Side-chain swaps in an antibody against an archaeal lipoate-protein ligase

The target, an archaeal lipoate-protein ligase or possibly one domain of it: MKNIKEVNGYSVGEIKASKYLRVVLRKKDDNVIEDIKIIGDFFAFPESAVDSLEDDLKGKTLEEALNIVEGYDVIFTGITKEDLKNAIKQAFKGGKNL

The starting antibody Fv, with heavy-chain and light-chain variable domains: VH: EVQLEQSGAELMKPGASVKISCKATGYTFTNNLIEWIKQRPGHSLEWIGEIIVGLGLVYYNEKVKGKVTFTADASSNTAYMQLSSLTSEDSAVYYCARRGRGRNYWGQGTTLTVSS VL: DIELTQSPATLSVTPGDSVSLSCRASQSISNFLHWYQQKSHESPRLLIKYASESASGIPSRFSGSGSGTDFTLSINSVETEDFGVYFCQQSLSIPLTFGGGTKLDIK

The site included a strand surface bearing the target's Tyr20, Arg22, Val24, Lys37 and Ile39, loops holding Tyr10, Lys19, Asp41 and Phe42, and an acidic helix carrying Glu47, Asp51 and Glu54. Numbering is sequential along each chain, without an antibody numbering scheme. All structures and outcomes here are model predictions, untested by experiment. Each step was compared with the reference, the best design up to that point.

The first step changed heavy-chain Arg101 to His. This CDR-H3 arginine lay against the target's Phe42 and Val50, hydrogen-bonded to the Glu47 backbone, and paired its own backbone with that of Gly40. Predicted binding was weaker. Histidine kept only the Gly40 bond, and heavy-chain Arg103 lost its salt bridge to the target's Glu47. The shorter side chain probably could not span the same surface.

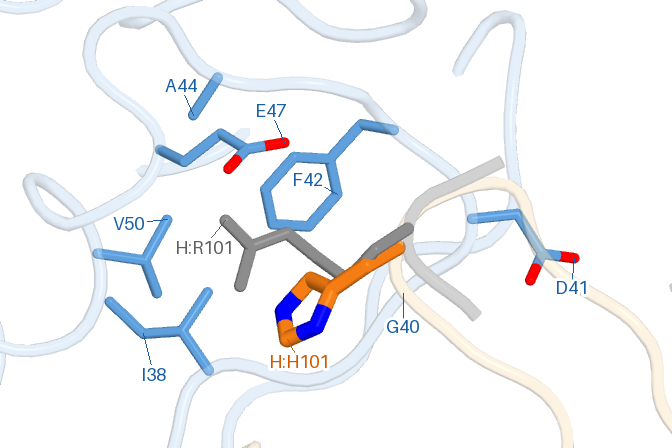
Heavy-chain Arg101 to His, with the old side chain gray, the new one orange, and target residues including Gly40, Phe42, Glu47 and Val50 blue. Here and below, any dashes link polar atoms that lie close in one sampled model; the text follows the consensus of the predictions, so the two can differ.

Next came heavy-chain Asn31 to His. The asparagine, in CDR-H1, touched the target's Lys37 and hydrogen-bonded to Glu54. Predicted binding was essentially unchanged, so the reference stayed. Histidine bonded to the target's Asp51, Glu54 and Ile38 backbone and touched Val50. Another hydrogen-bond donor seemed acceptable here, though the extra contacts brought no clear gain.

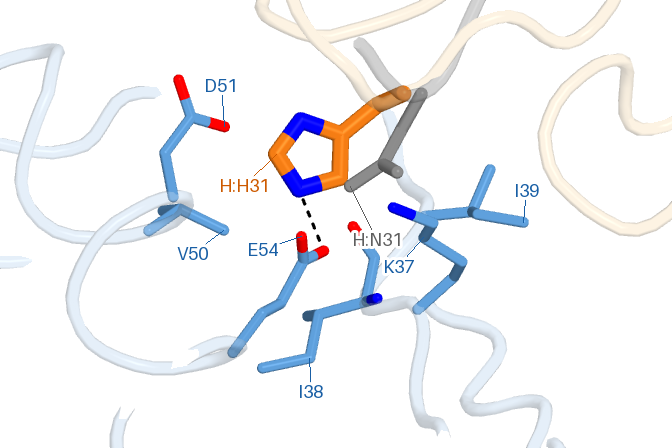
Heavy-chain Asn31 to His, near the target's Ile38, Val50, Asp51 and Glu54.

Step three combined heavy-chain Leu33 to Asn with heavy-chain Tyr59 to Pro. The leucine rested on the target's Ile39, while the tyrosine grazed Val12 and Arg22. The pair was computed to be strongly unfavorable, and no reliable bound structure emerged. A polar group at a hydrophobic contact, a proline straining CDR-H2, or both could have been responsible.

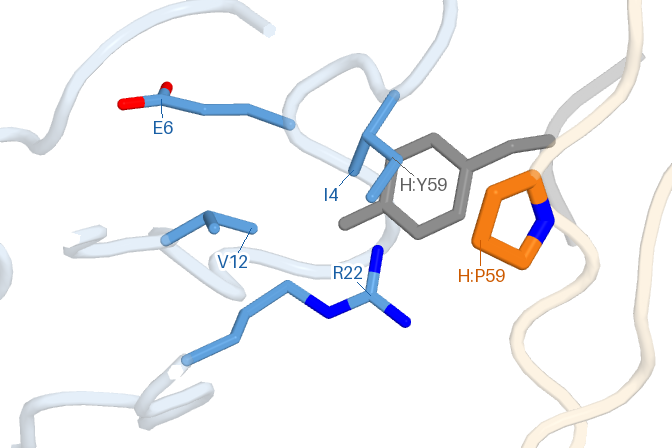
Heavy-chain Tyr59 to Pro, near the target's Val12 and Arg22.

Step four took heavy-chain Arg101 to Lys, at the residue spanning the target's Gly40, Phe42, Glu47 and Val50. The variant was a poorer predicted binder and could not be placed on the target with confidence. Positive charge alone was apparently insufficient, perhaps because lysine lacks arginine's flat, hydrogen-bonding guanidinium group.

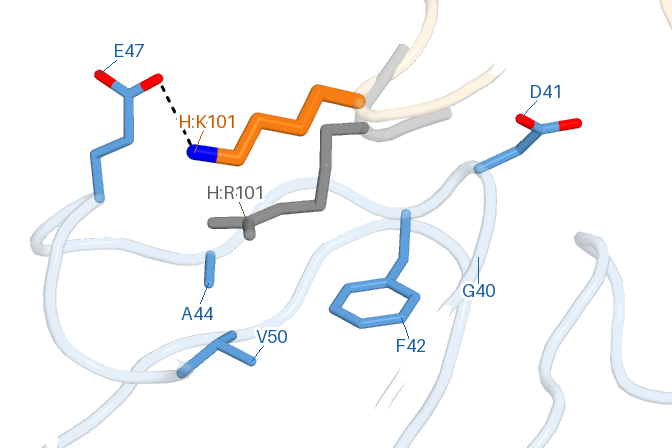
Heavy-chain Arg101 to Lys, with the target's Gly40, Phe42, Glu47 and Val50.

Step five was heavy-chain Tyr59 to Trp, replacing a ring that only brushed the target's Val12 and Arg22. This design was predicted to bind more tightly and became the reference. Tryptophan made similarly faint contact with the target's Lys5, Val12 and Arg22, while heavy-chain Leu55 drew away from Val24. These contacts did not explain the gain.

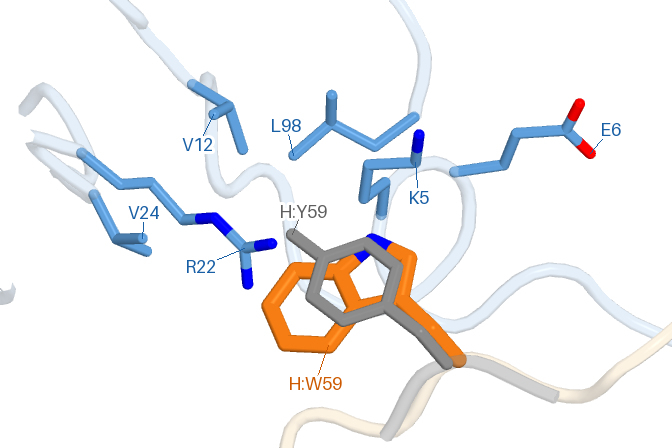
Heavy-chain Tyr59 to Trp, near the target's Lys5, Val12 and Arg22.

Step six swapped heavy-chain Ile52 to Val, where the isoleucine sat on the target's Ile39. The swap was computed to be about neutral and was not kept. Valine still reached Ile39, and heavy-chain Leu57 shifted from the target's Asn8 to Val24. Either branched hydrophobic side chain seemed adequate.

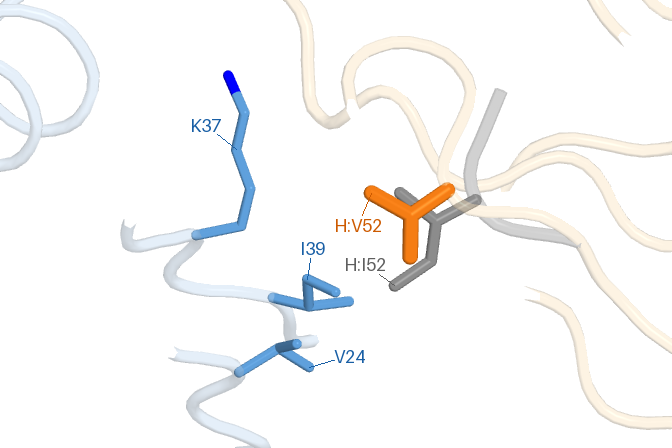
Heavy-chain Ile52 to Val, beside the target's Val24, Lys37 and Ile39.

In step seven the swap was heavy-chain Arg101 to Phe, putting a ring where arginine met the target's Gly40, Phe42, Val50 and Glu47. The design was predicted to bind more weakly. Phenylalanine retained the Gly40 bond and the Phe42 contact but lost Val50 and Glu47. A ring could evidently supply part of the packing, but likely lacked the reach and polar tip.

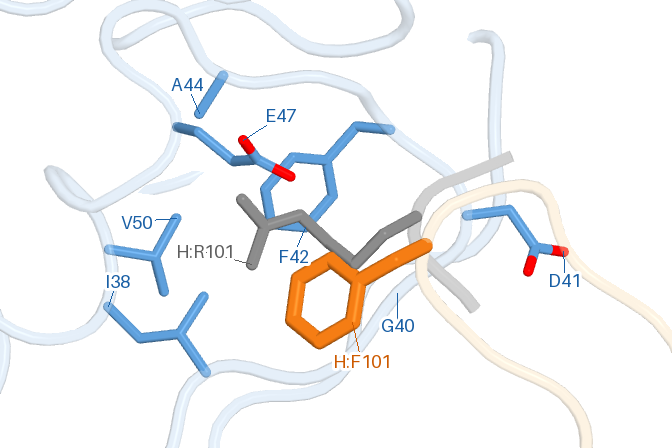
Heavy-chain Arg101 to Phe, among the target's Gly40, Phe42, Glu47 and Val50.

Step eight paired heavy-chain Val58 to Met with light-chain Glu53 to Gln. The valine had no consistent contact with the target, whereas the glutamate formed a salt bridge with its Lys19. Predicted binding was much weaker, and the complex could not be modelled reliably. Losing the charge pair is a plausible cause, although the methionine may also have disturbed CDR-H2.

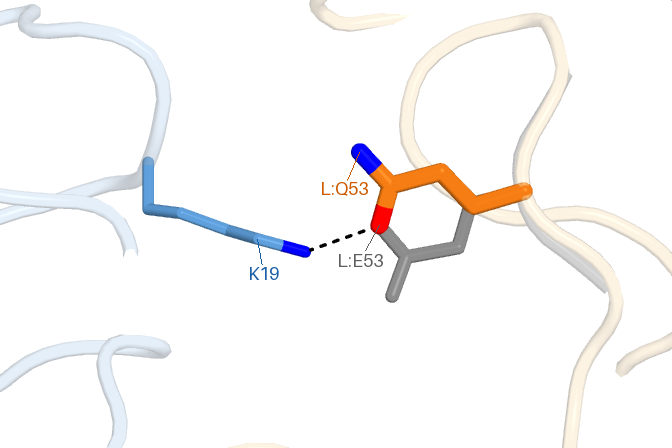
Light-chain Glu53 to Gln, opposite the target's Lys19.

Step nine tried heavy-chain Arg101 to Tyr, again at the contact with the target's Gly40, Phe42, Glu47 and Val50. This was computed to be unfavorable. Tyrosine made a backbone hydrogen bond to the target's Asp41 but kept none of arginine's contacts. Like histidine, lysine and phenylalanine, it probably lacked the combination of length, flat tip and hydrogen-bond donors that suited this spot.

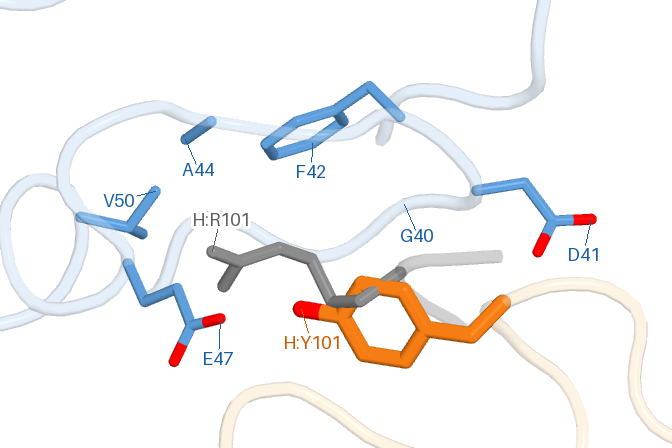
Heavy-chain Arg101 to Tyr, with the target's Gly40, Asp41, Phe42 and Glu47.

Step ten made the swap heavy-chain Leu55 to Trp. This CDR-H2 leucine lay against the target's Tyr10 and Lys37. The result was a poorer predicted binder. Tryptophan kept both partners and added Val24, Asp35 and Ile36, so lost contact at this position was not the explanation. The large ring may have fitted the strand surface awkwardly.

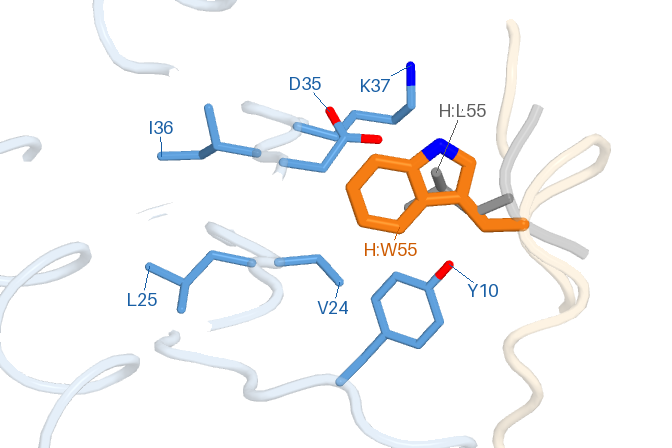
Heavy-chain Leu55 to Trp, against the target's Tyr10, Val24, Asp35, Ile36 and Lys37.

Step eleven changed heavy-chain Trp59 to Phe, where tryptophan skimmed the target's Lys5, Val12 and Arg22. Predicted binding was weaker. Phenylalanine settled against the target's Val7 and Val12, while heavy-chain Arg101 lost its bond to the Glu47 backbone. With both tyrosine and phenylalanine ranking below tryptophan, the larger ring seemed preferred, for reasons the contacts left unclear.

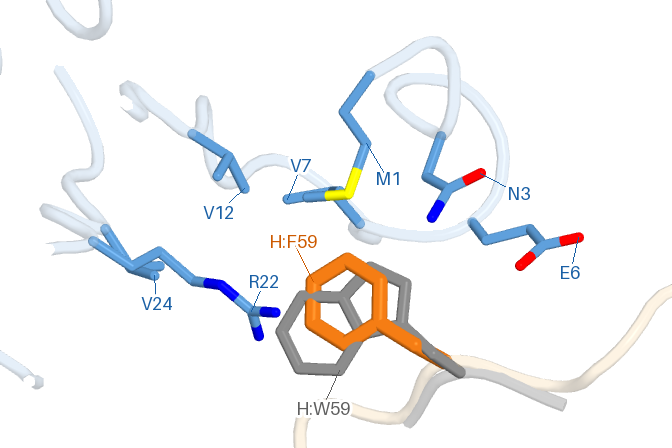
Heavy-chain Trp59 to Phe, near the target's Val7, Val12 and Arg22.

Step twelve was light-chain Tyr50 to Arg. This CDR-L2 tyrosine nestled against the target's Lys19 and Asp41 and hydrogen-bonded to Asp41 and the Tyr20 backbone. The variant was a far poorer predicted binder, with no dependable binding arrangement. The swap removed a ring that both packed and bonded, and probably placed a positive charge too near the target's Lys19.

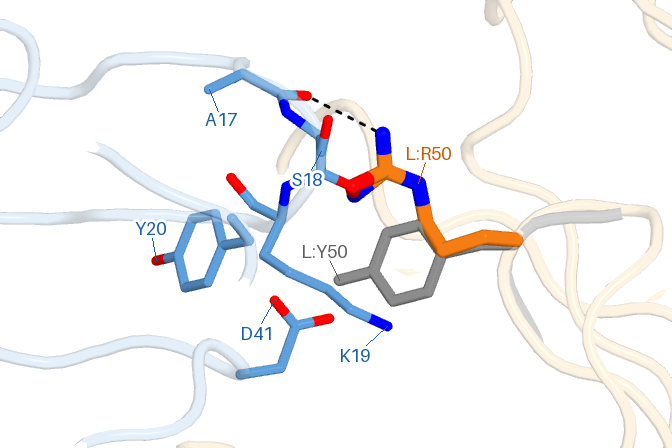
Light-chain Tyr50 to Arg, beside the target's Lys19, Tyr20 and Asp41.

Step thirteen swapped heavy-chain Leu55 to Phe, at the contact with the target's Tyr10 and Lys37. The design was predicted to bind more weakly. Phenylalanine spread onto the target's Val24, Asp35 and Ile36 as tryptophan had, and heavy-chain Arg101 lost its Glu47 backbone bond. Aromatic bulk here may have nudged the antibody out of its preferred position.

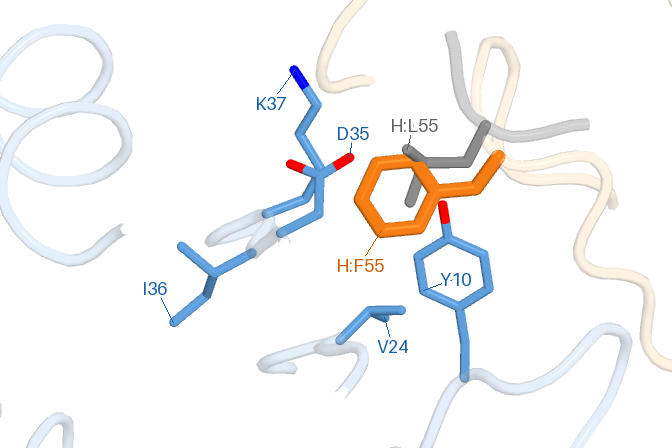
Heavy-chain Leu55 to Phe, against the target's Tyr10, Val24, Asp35, Ile36 and Lys37.

Step fourteen joined heavy-chain Leu55 to Ile with light-chain Leu92 to Phe. The first leucine touched the target's Tyr10 and Lys37, and the second lay against Lys16 and made a backbone hydrogen bond to it. Predicted binding was stronger, and both swaps entered the reference. Each new residue kept its predecessor's contacts, while heavy-chain Leu57, Trp59 and Lys65 gained packing against the target's Val24, Arg22 and Ile4, respectively. The interface may have seated better, but neither swap could be credited alone.

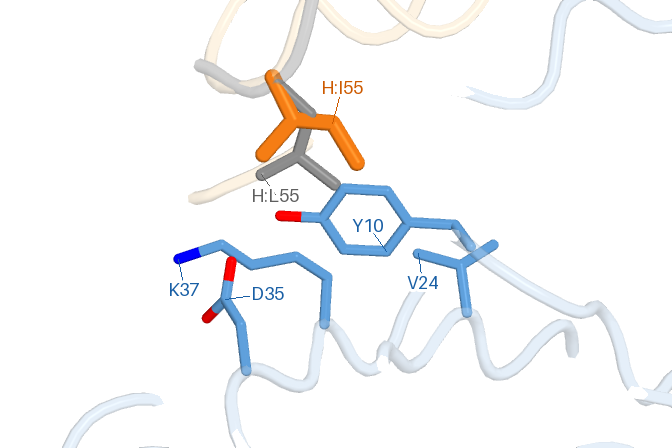
Heavy-chain Leu55 to Ile, near the target's Tyr10, Val24 and Lys37.

Step fifteen changed heavy-chain Leu33 to Phe. The leucine by then touched the target's Tyr20 and Ile39. The swap was computed to be favorable and was carried forward. Phenylalanine kept Ile39 and exchanged Tyr20 for Arg22, and heavy-chain Arg99 gained a salt bridge to the target's Asp41. The ring likely suited a spot offering both a hydrophobic side chain and an arginine, whose charge can interact with an aromatic face.

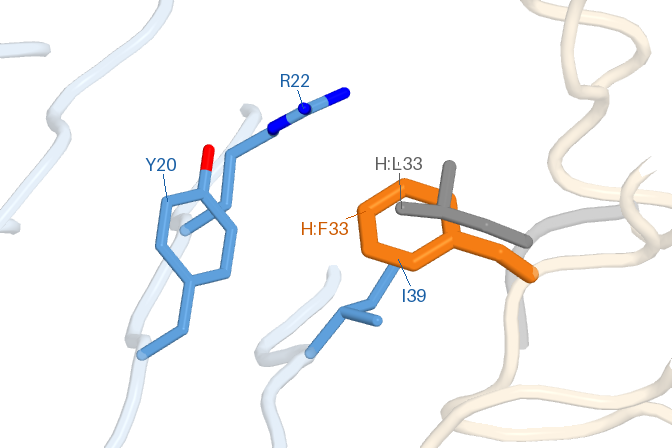
Heavy-chain Leu33 to Phe, among the target's Tyr20, Arg22 and Ile39.

Step sixteen combined heavy-chain Trp59 to Leu with heavy-chain Arg103 to Lys. The tryptophan now rested on the target's Arg22 and Val24, and the arginine formed a salt bridge with Glu47. This design was predicted to bind much more weakly. Leucine touched the target's Ile4 instead, lysine found no lasting partner, and light-chain Ile94 came away from the target's Leu98. Heavy-chain Arg101 gained a salt bridge to Asp51, apparently too little compensation. Either swap could have driven the loss.

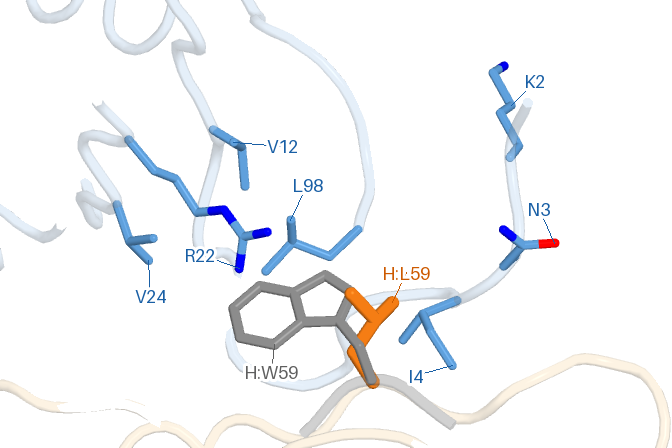
Heavy-chain Trp59 to Leu, near the target's Ile4, Arg22 and Val24.

Step seventeen took heavy-chain Asn31 to Val. In this reference the asparagine hydrogen-bonded to the target's Asp51 and Glu54. The variant was a poorer predicted binder. Valine made no persistent contact with the target. Together with the neutral histidine result, this suggested that the acidic helix called for a side chain able to donate hydrogen bonds.

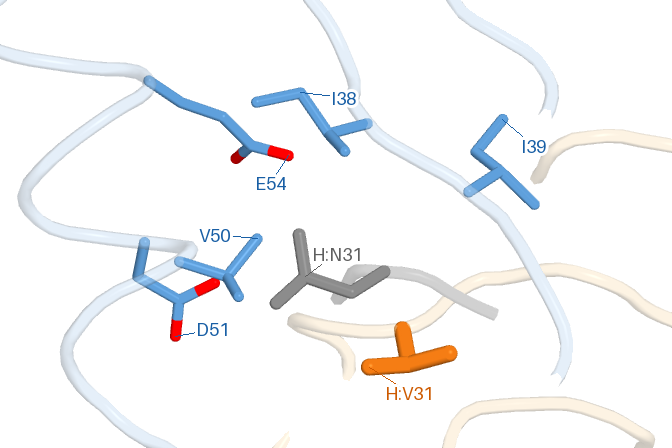
Heavy-chain Asn31 to Val, facing the target's Asp51 and Glu54.

Step eighteen was light-chain Ile94 to Val, at a CDR-L3 residue that leaned on the target's Leu98. Predicted binding was far weaker. Valine lost Leu98 and only grazed Arg22, and heavy-chain Asn31 lost its bond to the target's Asp51. The shorter side chain probably could not reach its hydrophobic partner, though that hardly explained so large an effect.

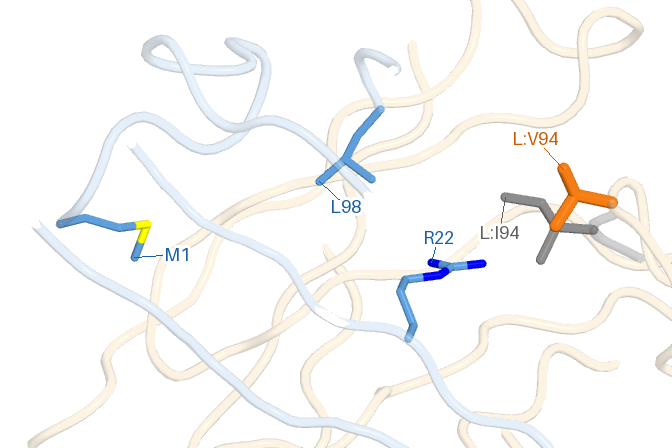
Light-chain Ile94 to Val, near the target's Arg22 and Leu98.

The best design came from step fifteen and carried heavy-chain Leu33 to Phe, Leu55 to Ile and Tyr59 to Trp, plus light-chain Leu92 to Phe. It was a far better predicted binder than the start, with a confidently modelled interface.

Its sequences: VH: EVQLEQSGAELMKPGASVKISCKATGYTFTNNFIEWIKQRPGHSLEWIGEIIVGIGLVWYNEKVKGKVTFTADASSNTAYMQLSSLTSEDSAVYYCARRGRGRNYWGQGTTLTVSS VL: DIELTQSPATLSVTPGDSVSLSCRASQSISNFLHWYQQKSHESPRLLIKYASESASGIPSRFSGSGSGTDFTLSINSVETEDFGVYFCQQSFSIPLTFGGGTKLDIK

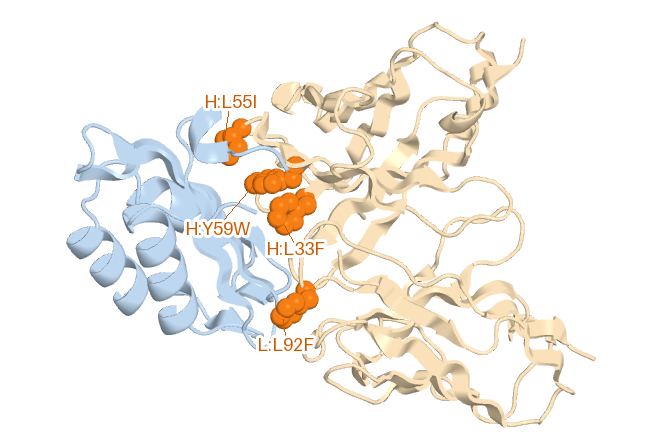
The whole final complex, with the target pale blue, the antibody pale orange, and side chains that differ from the start as orange spheres.

Over the target's strands, the predictions favor aromatic rings at heavy-chain 33 and 59, as Phe and Trp, around the target's Arg22, which also paired with heavy-chain Glu50. They favor compact aliphatic residues nearby: Ile or Val at heavy-chain 52 against the target's Ile39, and Leu or Ile at heavy-chain 55 against Tyr10 and Lys37. Toward the acidic helix, they favor Arg at heavy-chain 101 and a donor such as Asn or His at heavy-chain 31. They also favor keeping light-chain Tyr50 between the target's Lys19 and Asp41, and light-chain Ile94 against its Leu98. The salt bridges from heavy-chain Arg103 to the target's Glu47 and from light-chain Glu53 to its Lys19 look worth preserving, although both residues were changed only in paired swaps.

The predictions argue against aromatic bulk at heavy-chain 55, a nonpolar residue at heavy-chain 31, arginine at light-chain 50, and a shorter side chain at light-chain 94. They also caution against assuming that a conservative swap is harmless, or that more contacts mean tighter predicted binding.